# Fitting a minibinder to the aromatic face of a MarR regulator

How do you cover a greasy patch of protein without stranding the charges beside it? Our site presents a tryptophan and two tyrosines along one helix, interspersed with acidic side chains. The rings favor burial, while the carboxylates need water or a polar partner.

The target is a MarR family transcriptional regulator from Dehalococcoidia, possibly just one domain of it: MEYSEAYKWDPNDAASLLLMRSRRAIYKELEKAYFKIGISPEQAGVFDQIATKGKATISDITHRLLREPHTILGLINRMEANGLIFKEKDPDNHSMITISLTEKGYDVYWQMLEIRNNMVKPTSVLADDEREQLEKLLQKILDASLDRLGKYIGNKDAQ

We begin with this 83-residue helical minibinder: ELRAILIALRLLARRLKEIAEEYGVTTREVEEAFEEGAEEVAREVEEYLRKYGGDLDVDEFFIFLVELQSRVAERMKRVSESR

Predicted complex (target, then binder):
């Protein structure tokens, strides 16, 4: 009984702390793995977003990475300066800027995929049913957080 | 889109040539490994699409081609080590 009162005061802190520590540890593994090709895990996320359809808007990238617009803009500008991406403006819709990979960008993306193909996946220690359950729980937490953030962003596109 | 697909095919061709040079194997040996690997990957793509439907997105296309390259490289490494 006494343990339930102490646990109740901070019932989510252990799980939340482990979630955040797990993210940091996995990020470190990715950072080390990508060091050889000179990209950050954030840049890898940009590659992933662009590659899904061959192009992406700055809005798509911002919503997917959940970072402030100025941070995303700085990241995009550095990737453009390094010859990895290029920007296009739709002549018929001047408010729309899309971002695509250059040939050099696709070469780096290919190398990124080679690295990921040879990595131990973070969830490989889980049984199939554990992985499925974790996905559901993480999605539930993510959806709740994004809904709260939606009050300030004004966009609740599917994730 | 077509541009990304053509770039992917060029990258694959370049990497297969690099594999042949790295392991000192013949063009025929790489072609044989590629044929076998391509058949395996094609079956896996068919199973994937049967399960999830639709066509491959650009990123999925790249992922399958990188896997194909990896299988060719592994086969050529074994051929090289058997000499």
């Amino acid at each position: 009984m006494e343990y339930s009162e102490a646990y109740k005061w901070d019932p989510n802190d252990a799980a939340s702390l482990l979630l955040m520590r797990s993210r940091r540890a996995i990020y470190k593994e990715l950072e080390k793995a990508y060091f050889k090709i000179g990209i950050s895990p954030e840049q890898a996320g940009v590659f992933d977003q662009i590659a899904t359809k061959g192009k992406a808007t700055i809005s798509d990238i911002t919503h997917r990475l959940l970072r402030e617009p100025h941070t995303i803009l700085g990241l995009i500008n550095r990737m453009e300066a390094n010859g990895l991406i290029f920007k296009e403006k739709d002549p018929d819709n001047h408010s729309m800027i899309t971002i695509s990979l250059t040939e050099k960008g696709y070469d780096v993306y290919w190398q990124m995929l080679e690295i990921r193909n040879n990595m131990v996946k973070p969830t490989s220690v889980l049984a199939d049913d554990e992985r499925e359950q974790l996905e559901k729980l993480l999605q539930k937490i993510l959806d709740a957080s994004l809904d709260r953030l939606g009050k300030y962003i004004g966009n609740k596109d599917a994730q | 889109e077509l541009r990304a697909i053509l770039i992917a095919l060029r990258l694959l061709a370049r990497r297969l040539k690099e594999i042949a040079e790295e392991y000192g194997v013949t063009t025929r040996e790489v072609e044989e490994a590629f044929e076998e690997g391509a058949e395996e990957v094609a079956r896996e793509v068919e199973e994937y699409l049967r399960k999830y439907g639709g066509d491959l997105d650009v990123d999925e296309f790249f992922i399958f081609l990188v896997e194909l390259q990896s299988r060719v490289a592994e086969r050529m490494k074994r051929v090289s080590e058997s000499r």

Every structure and binding effect we discuss is predicted by computation, not measured.

In the starting model, the target's Trp110 is surrounded by Leu11, Leu12 and Arg15 from the binder's first helix, and by Phe62, Leu65, Val66 and Gln69 from its third. Binder arginines pair with the nearby acids. Each step makes one or more substitutions in the parent sequence, meaning the best design so far, and is judged against it.

## The tip of helix 1

We start with R3W, and computed binding goes down. The binder's Arg3 lies against the target's Phe86 and hydrogen-bonds to the backbone of target Leu101. Tryptophan finds no lasting contact. A rigid ring is probably a poor stand-in for a flexible chain with hydrogen-bond donors at its end.

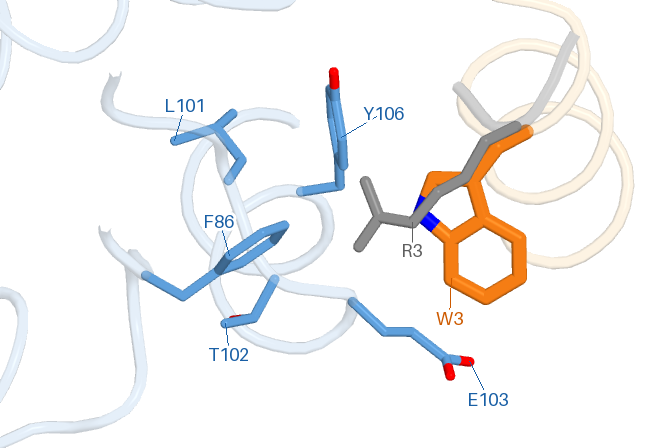
R3W near target Phe86, Leu101 and Tyr106, with the old side chain gray, the new one orange and target residues blue. Throughout, dashed lines are the polar contacts of just the one model drawn; the text counts only contacts that most of the models share.

Next comes R3I, which also ranks lower. Isoleucine loses the same contacts with target Phe86 and Leu101 and picks up nothing steady. Together, these steps suggest that hydrophobicity cannot replace arginine's reach and polar tip, and Arg3 stays.

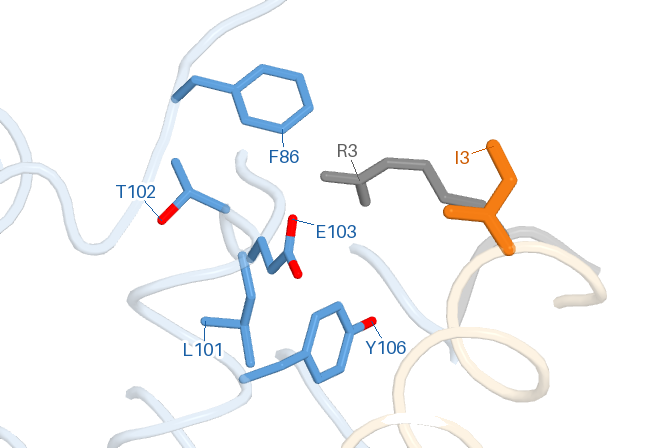
R3I beside target Phe86, Leu101 and Tyr106.

## The aromatic center and its surroundings

Now we combine R15W, V58H, F62K and I63M, and computed binding falls steeply. In the parent sequence, Arg15 forms salt bridges with target Asp107 and Glu114, Val58 touches target Ala51, and Ile63 meets target Leu113. The binder's Phe62 sits among the target's Tyr106, Tyr109 and Trp110. The variant cannot be placed reliably, so we have no new contacts to read. Putting a charged lysine among those rings could be costly, but any of the four substitutions may contribute.

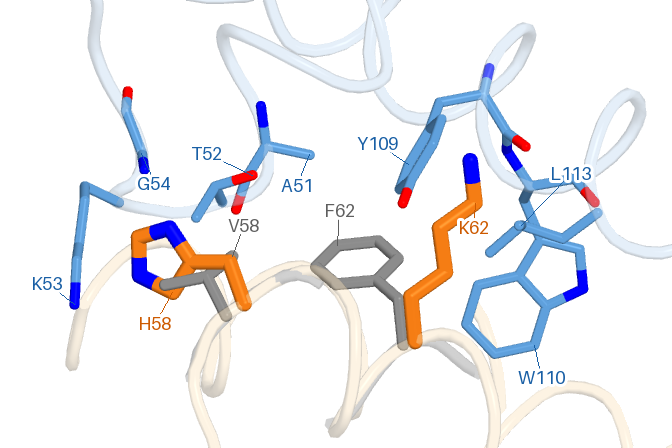
F62K and V58H laid onto the parent's pose, near target Ala51, Tyr109, Trp110 and Leu113.

With L65I alone, the design ranks far lower. The binder's Leu65 rests on target Trp110, and with its isomer there, no dependable binding arrangement emerges. Isoleucine branches closer to the backbone and is less comfortable in a helix. We can infer that shape matters here, either for meeting the ring or for supporting helix 3.

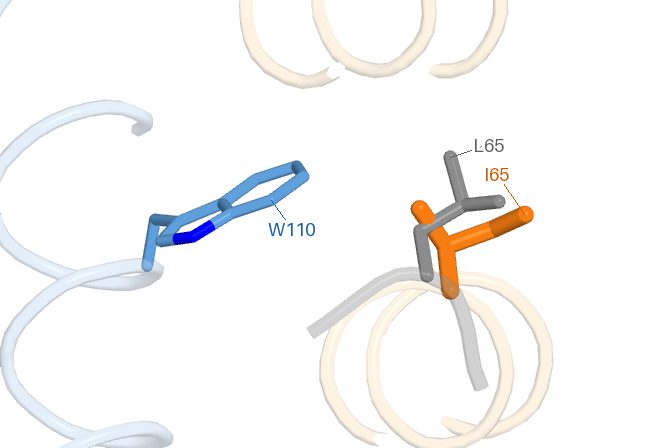
L65I next to target Trp110.

Take L12D, D59P, L65F and V66I together, and computed binding again drops sharply. The binder's Leu12, Leu65 and Val66 all help cover target Trp110, while Asp59 makes a backbone hydrogen bond with target Ala51. Where the variant sits is uncertain. Aspartate brings charge into a hydrophobic cluster, proline removes a backbone donor, and the other substitutions add bulk, so we have several plausible causes.

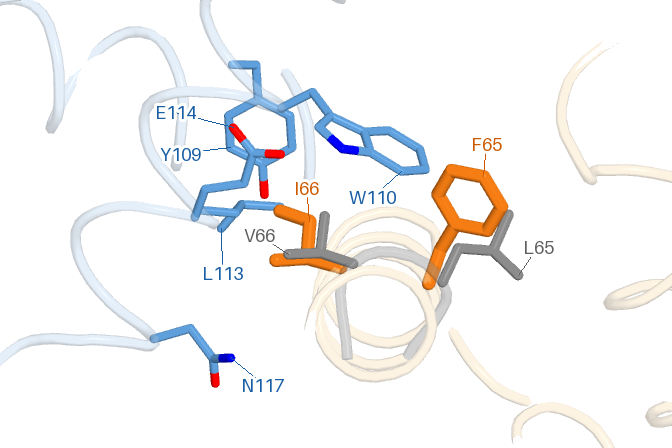
V66I and L65F superimposed on the parent's pose, with target Trp110, Leu113 and Glu114.

The step with R3F, V58G, D59F and Q69M ranks lower. The binder's Phe3 touches target Tyr106 in place of Phe86 and Leu101. Gly58 trades side-chain packing for backbone hydrogen bonds with target Ala51 and Thr52, and Phe59 keeps its backbone bond to Ala51 while reaching target Asp48. Met69 still lies on target Trp110 but lacks glutamine's hydrogen bonds to that residue and Glu114. Nearby, binder Phe62 takes over from Ile63 against target Leu113. The lost polar contacts may outweigh the gains, although this step isolates none of them.

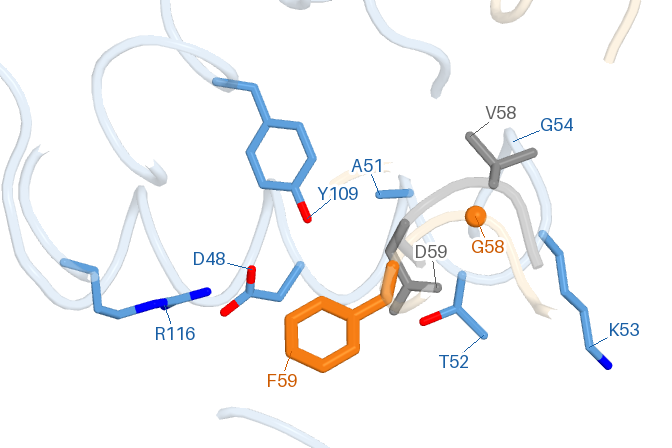
D59F and V58G near target Asp48, Ala51 and Thr52.

L11V, D59N, F62P and I63F send computed binding far down. The parent's Leu11 spans target Tyr106, Asp107 and Trp110, while Asp59, Phe62 and Ile63 carry helix 3 from target Ala51 across the rings to Leu113. The variant yields no trustworthy complex. Proline is a natural suspect, since it removes an aromatic side chain and can distort a helix, but it arrives with three other changes.

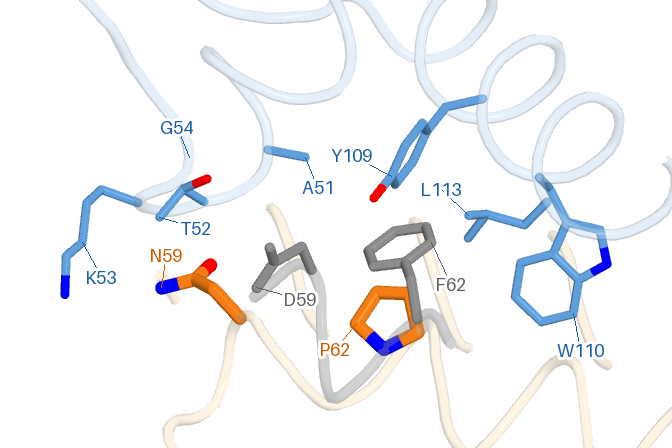
D59N and F62P placed on the parent's pose, beside target Ala51, Thr52, Tyr109 and Trp110.

## Along helix 3 and across to the acidic rim

V58M leaves computed binding essentially unchanged. At the start of helix 3, valine's contact with target Ala51 gives way to a backbone hydrogen bond with target Thr52. Such a bond needs no particular side chain, which may explain the tolerance. The parent sequence keeps valine.

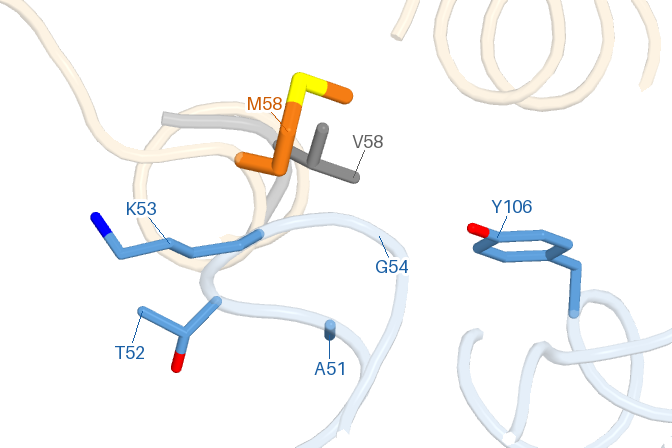
V58M alongside target Ala51, Thr52 and Lys53.

For F62I, the ranking is lower. Isoleucine still touches target Tyr106, Tyr109 and Trp110, and even adds Leu113, so the identity of its neighbors does not explain the loss. Phenylalanine's broad, flat ring probably fits among the target's aromatics more closely than a branched aliphatic group can.

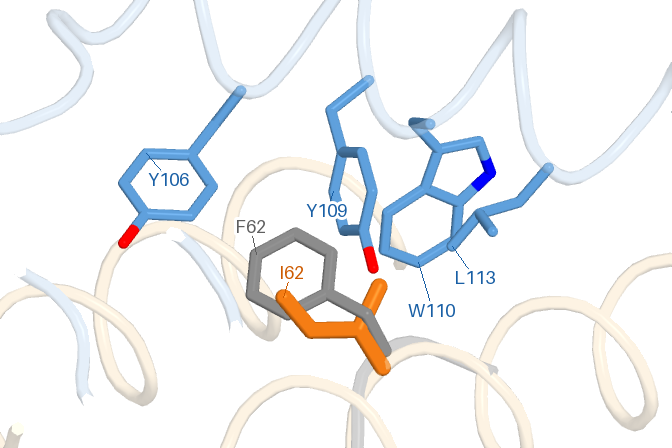
F62I among target Tyr106, Tyr109, Trp110 and Leu113.

When we make R10V, R15M, I63L and V66S, the design ranks much lower. The binder gives up the arginines that pair with target Glu103, at position 10, and with Asp107 and Glu114, at position 15. Leucine reshapes the side chain facing target Leu113, and a small, polar serine replaces the valine lying across target Trp110, Leu113 and Glu114. Charge pairing and packing may both suffer, but the modelled placement is too uncertain to show it.

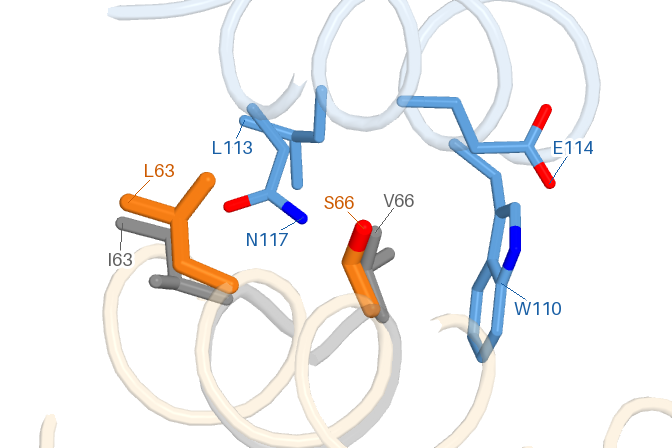
V66S and I63L overlaid on the parent's pose, facing target Trp110, Leu113 and Glu114.

R10K ranks about level with the parent sequence. Lysine preserves the salt bridge to target Glu103 and also lies against that residue. Either positive side chain seems to serve here, and we continue with Arg10.

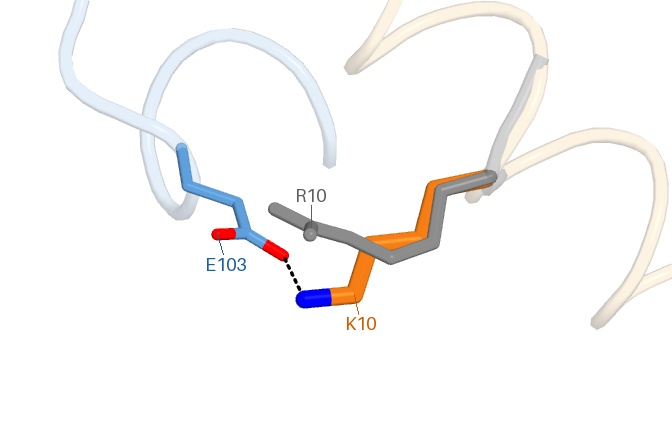
R10K opposite target Glu103.

## The loop and the two helical faces

With D57P, computed binding goes up. The binder's Asp57, in the loop just before helix 3, forms a salt bridge with target Lys53. Proline makes no persistent target contact, and binder Val58 also eases away from target Ala51, so the contacts do not account for the gain. Perhaps proline's restricted backbone steadies the entry into the helix, while an exposed salt bridge is worth little in water. This variant becomes the parent sequence.

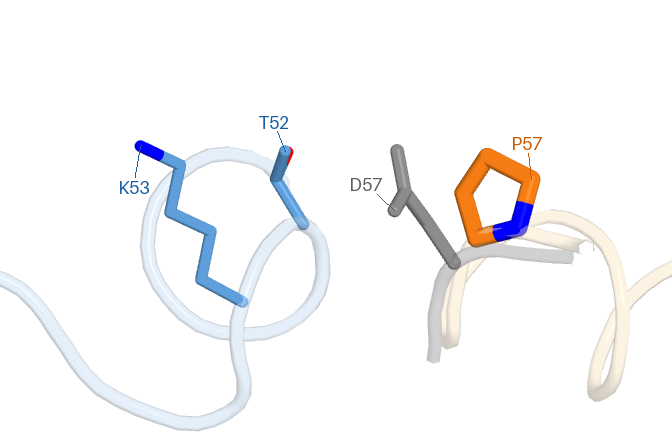
D57P near target Thr52 and Lys53.

On that background, R10A, L11V, R15M and D59F lower computed binding greatly. Alanine and methionine cannot make the arginines' salt bridges to target Glu103, Asp107 and Glu114. Valine shortens the side chain reaching target Tyr106 and Trp110, and phenylalanine adds bulk beside target Ala51. No convincing bound structure results. A broadly weakened helix 1 face is a reasonable guess, though we cannot apportion the loss.

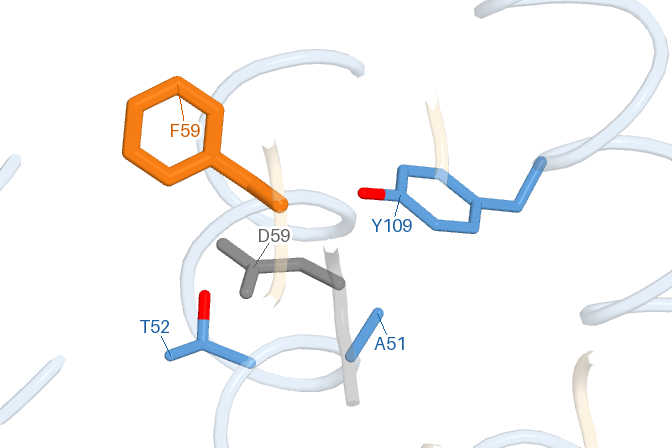
D59F with target Ala51, Thr52 and Tyr109.

The combination A4I, F62M, L65S and V66Y ranks far below the parent sequence. Some contacts grow: binder Ile4 adds target Gly54 to its Tyr106 contact, and Tyr66 keeps valine's neighbors while hydrogen-bonding to target Glu114. However, Met62 loses target Tyr109, and Ser65 offers target Trp110 only a small polar surface. The unchanged binder residues Leu12 and Arg15 both leave Trp110, and Arg15 loses its bridge to target Asp107. The gains apparently cannot pay for a looser enclosure around the tryptophan.

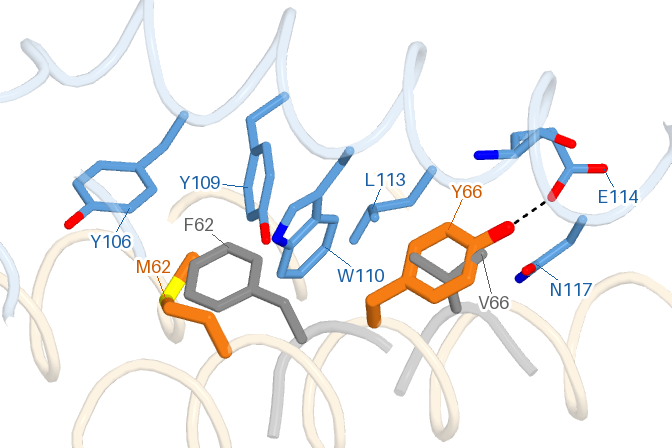
V66Y and F62M against target Tyr106, Tyr109, Trp110 and Glu114.

With A8G, R15Y, V58I and D59S, the design ranks higher. The binder's Gly8, like alanine before it, only grazes target Trp110. Tyr15 gives up the salt bridges to target Asp107 and Glu114, but hydrogen-bonds to Asp107 and stays against Trp110. A ring bearing a hydroxyl plausibly suits this boundary between aromatic and acidic surface. Ile58 gains a backbone hydrogen bond with target Thr52, while Ser59 stops packing against Thr52 but retains its backbone bond and packing with target Ala51. The credit belongs to the set, and all four are carried forward.

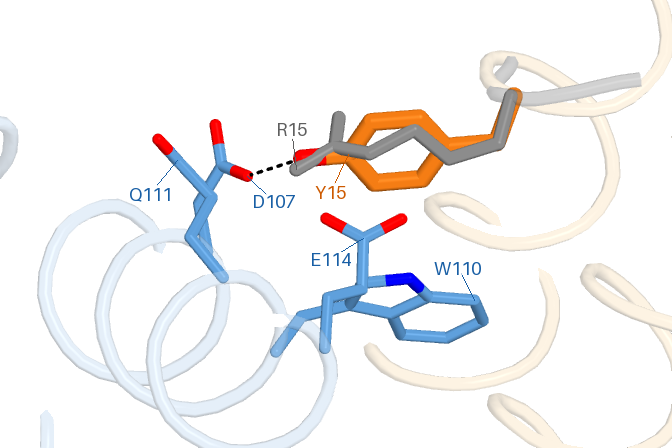
R15Y beside target Asp107, Trp110, Gln111 and Glu114.

## The whole interface

The best design overall carries A8G, R15Y, D57P, V58I and D59S. It ranks far higher than the start, and its interface is predicted with confidence.

Here is its sequence: ELRAILIGLRLLARYLKEIAEEYGVTTREVEEAFEEGAEEVAREVEEYLRKYGGDLPISEFFIFLVELQSRVAERMKRVSESR

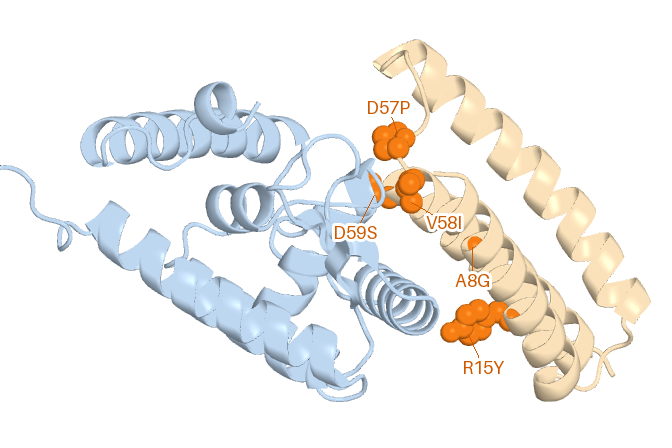
The final complex, with the target pale blue, the binder pale orange and side chains that differ from the start as orange spheres.

So what does this target want? The predictions favor a closely fitted hydrophobic cover for its Tyr106, Tyr109, Trp110 and Leu113, built from binder Leu11, Leu12, Phe62, Ile63, Leu65 and Val66. The clearest evidence is for phenylalanine at 62 and leucine at 65, where even isoleucine lowers computed binding.

Around that center, the favored binder supplies polar partners: Arg3 for the target's Leu101 backbone, arginine or lysine at 10 for Glu103, Arg14 and Tyr15 for Asp107, and Gln69 for Trp110 and Glu114. Proline is favored at binder position 57, ahead of two residues that hold target Ala51 and Thr52 mainly through backbone bonds.

The predictions discourage hydrophobic replacements for Arg3. With less certainty about individual causes, they also argue against removing several rim arginines at once, or placing charge, proline or small polar side chains in the hydrophobic cluster around the target's Trp110.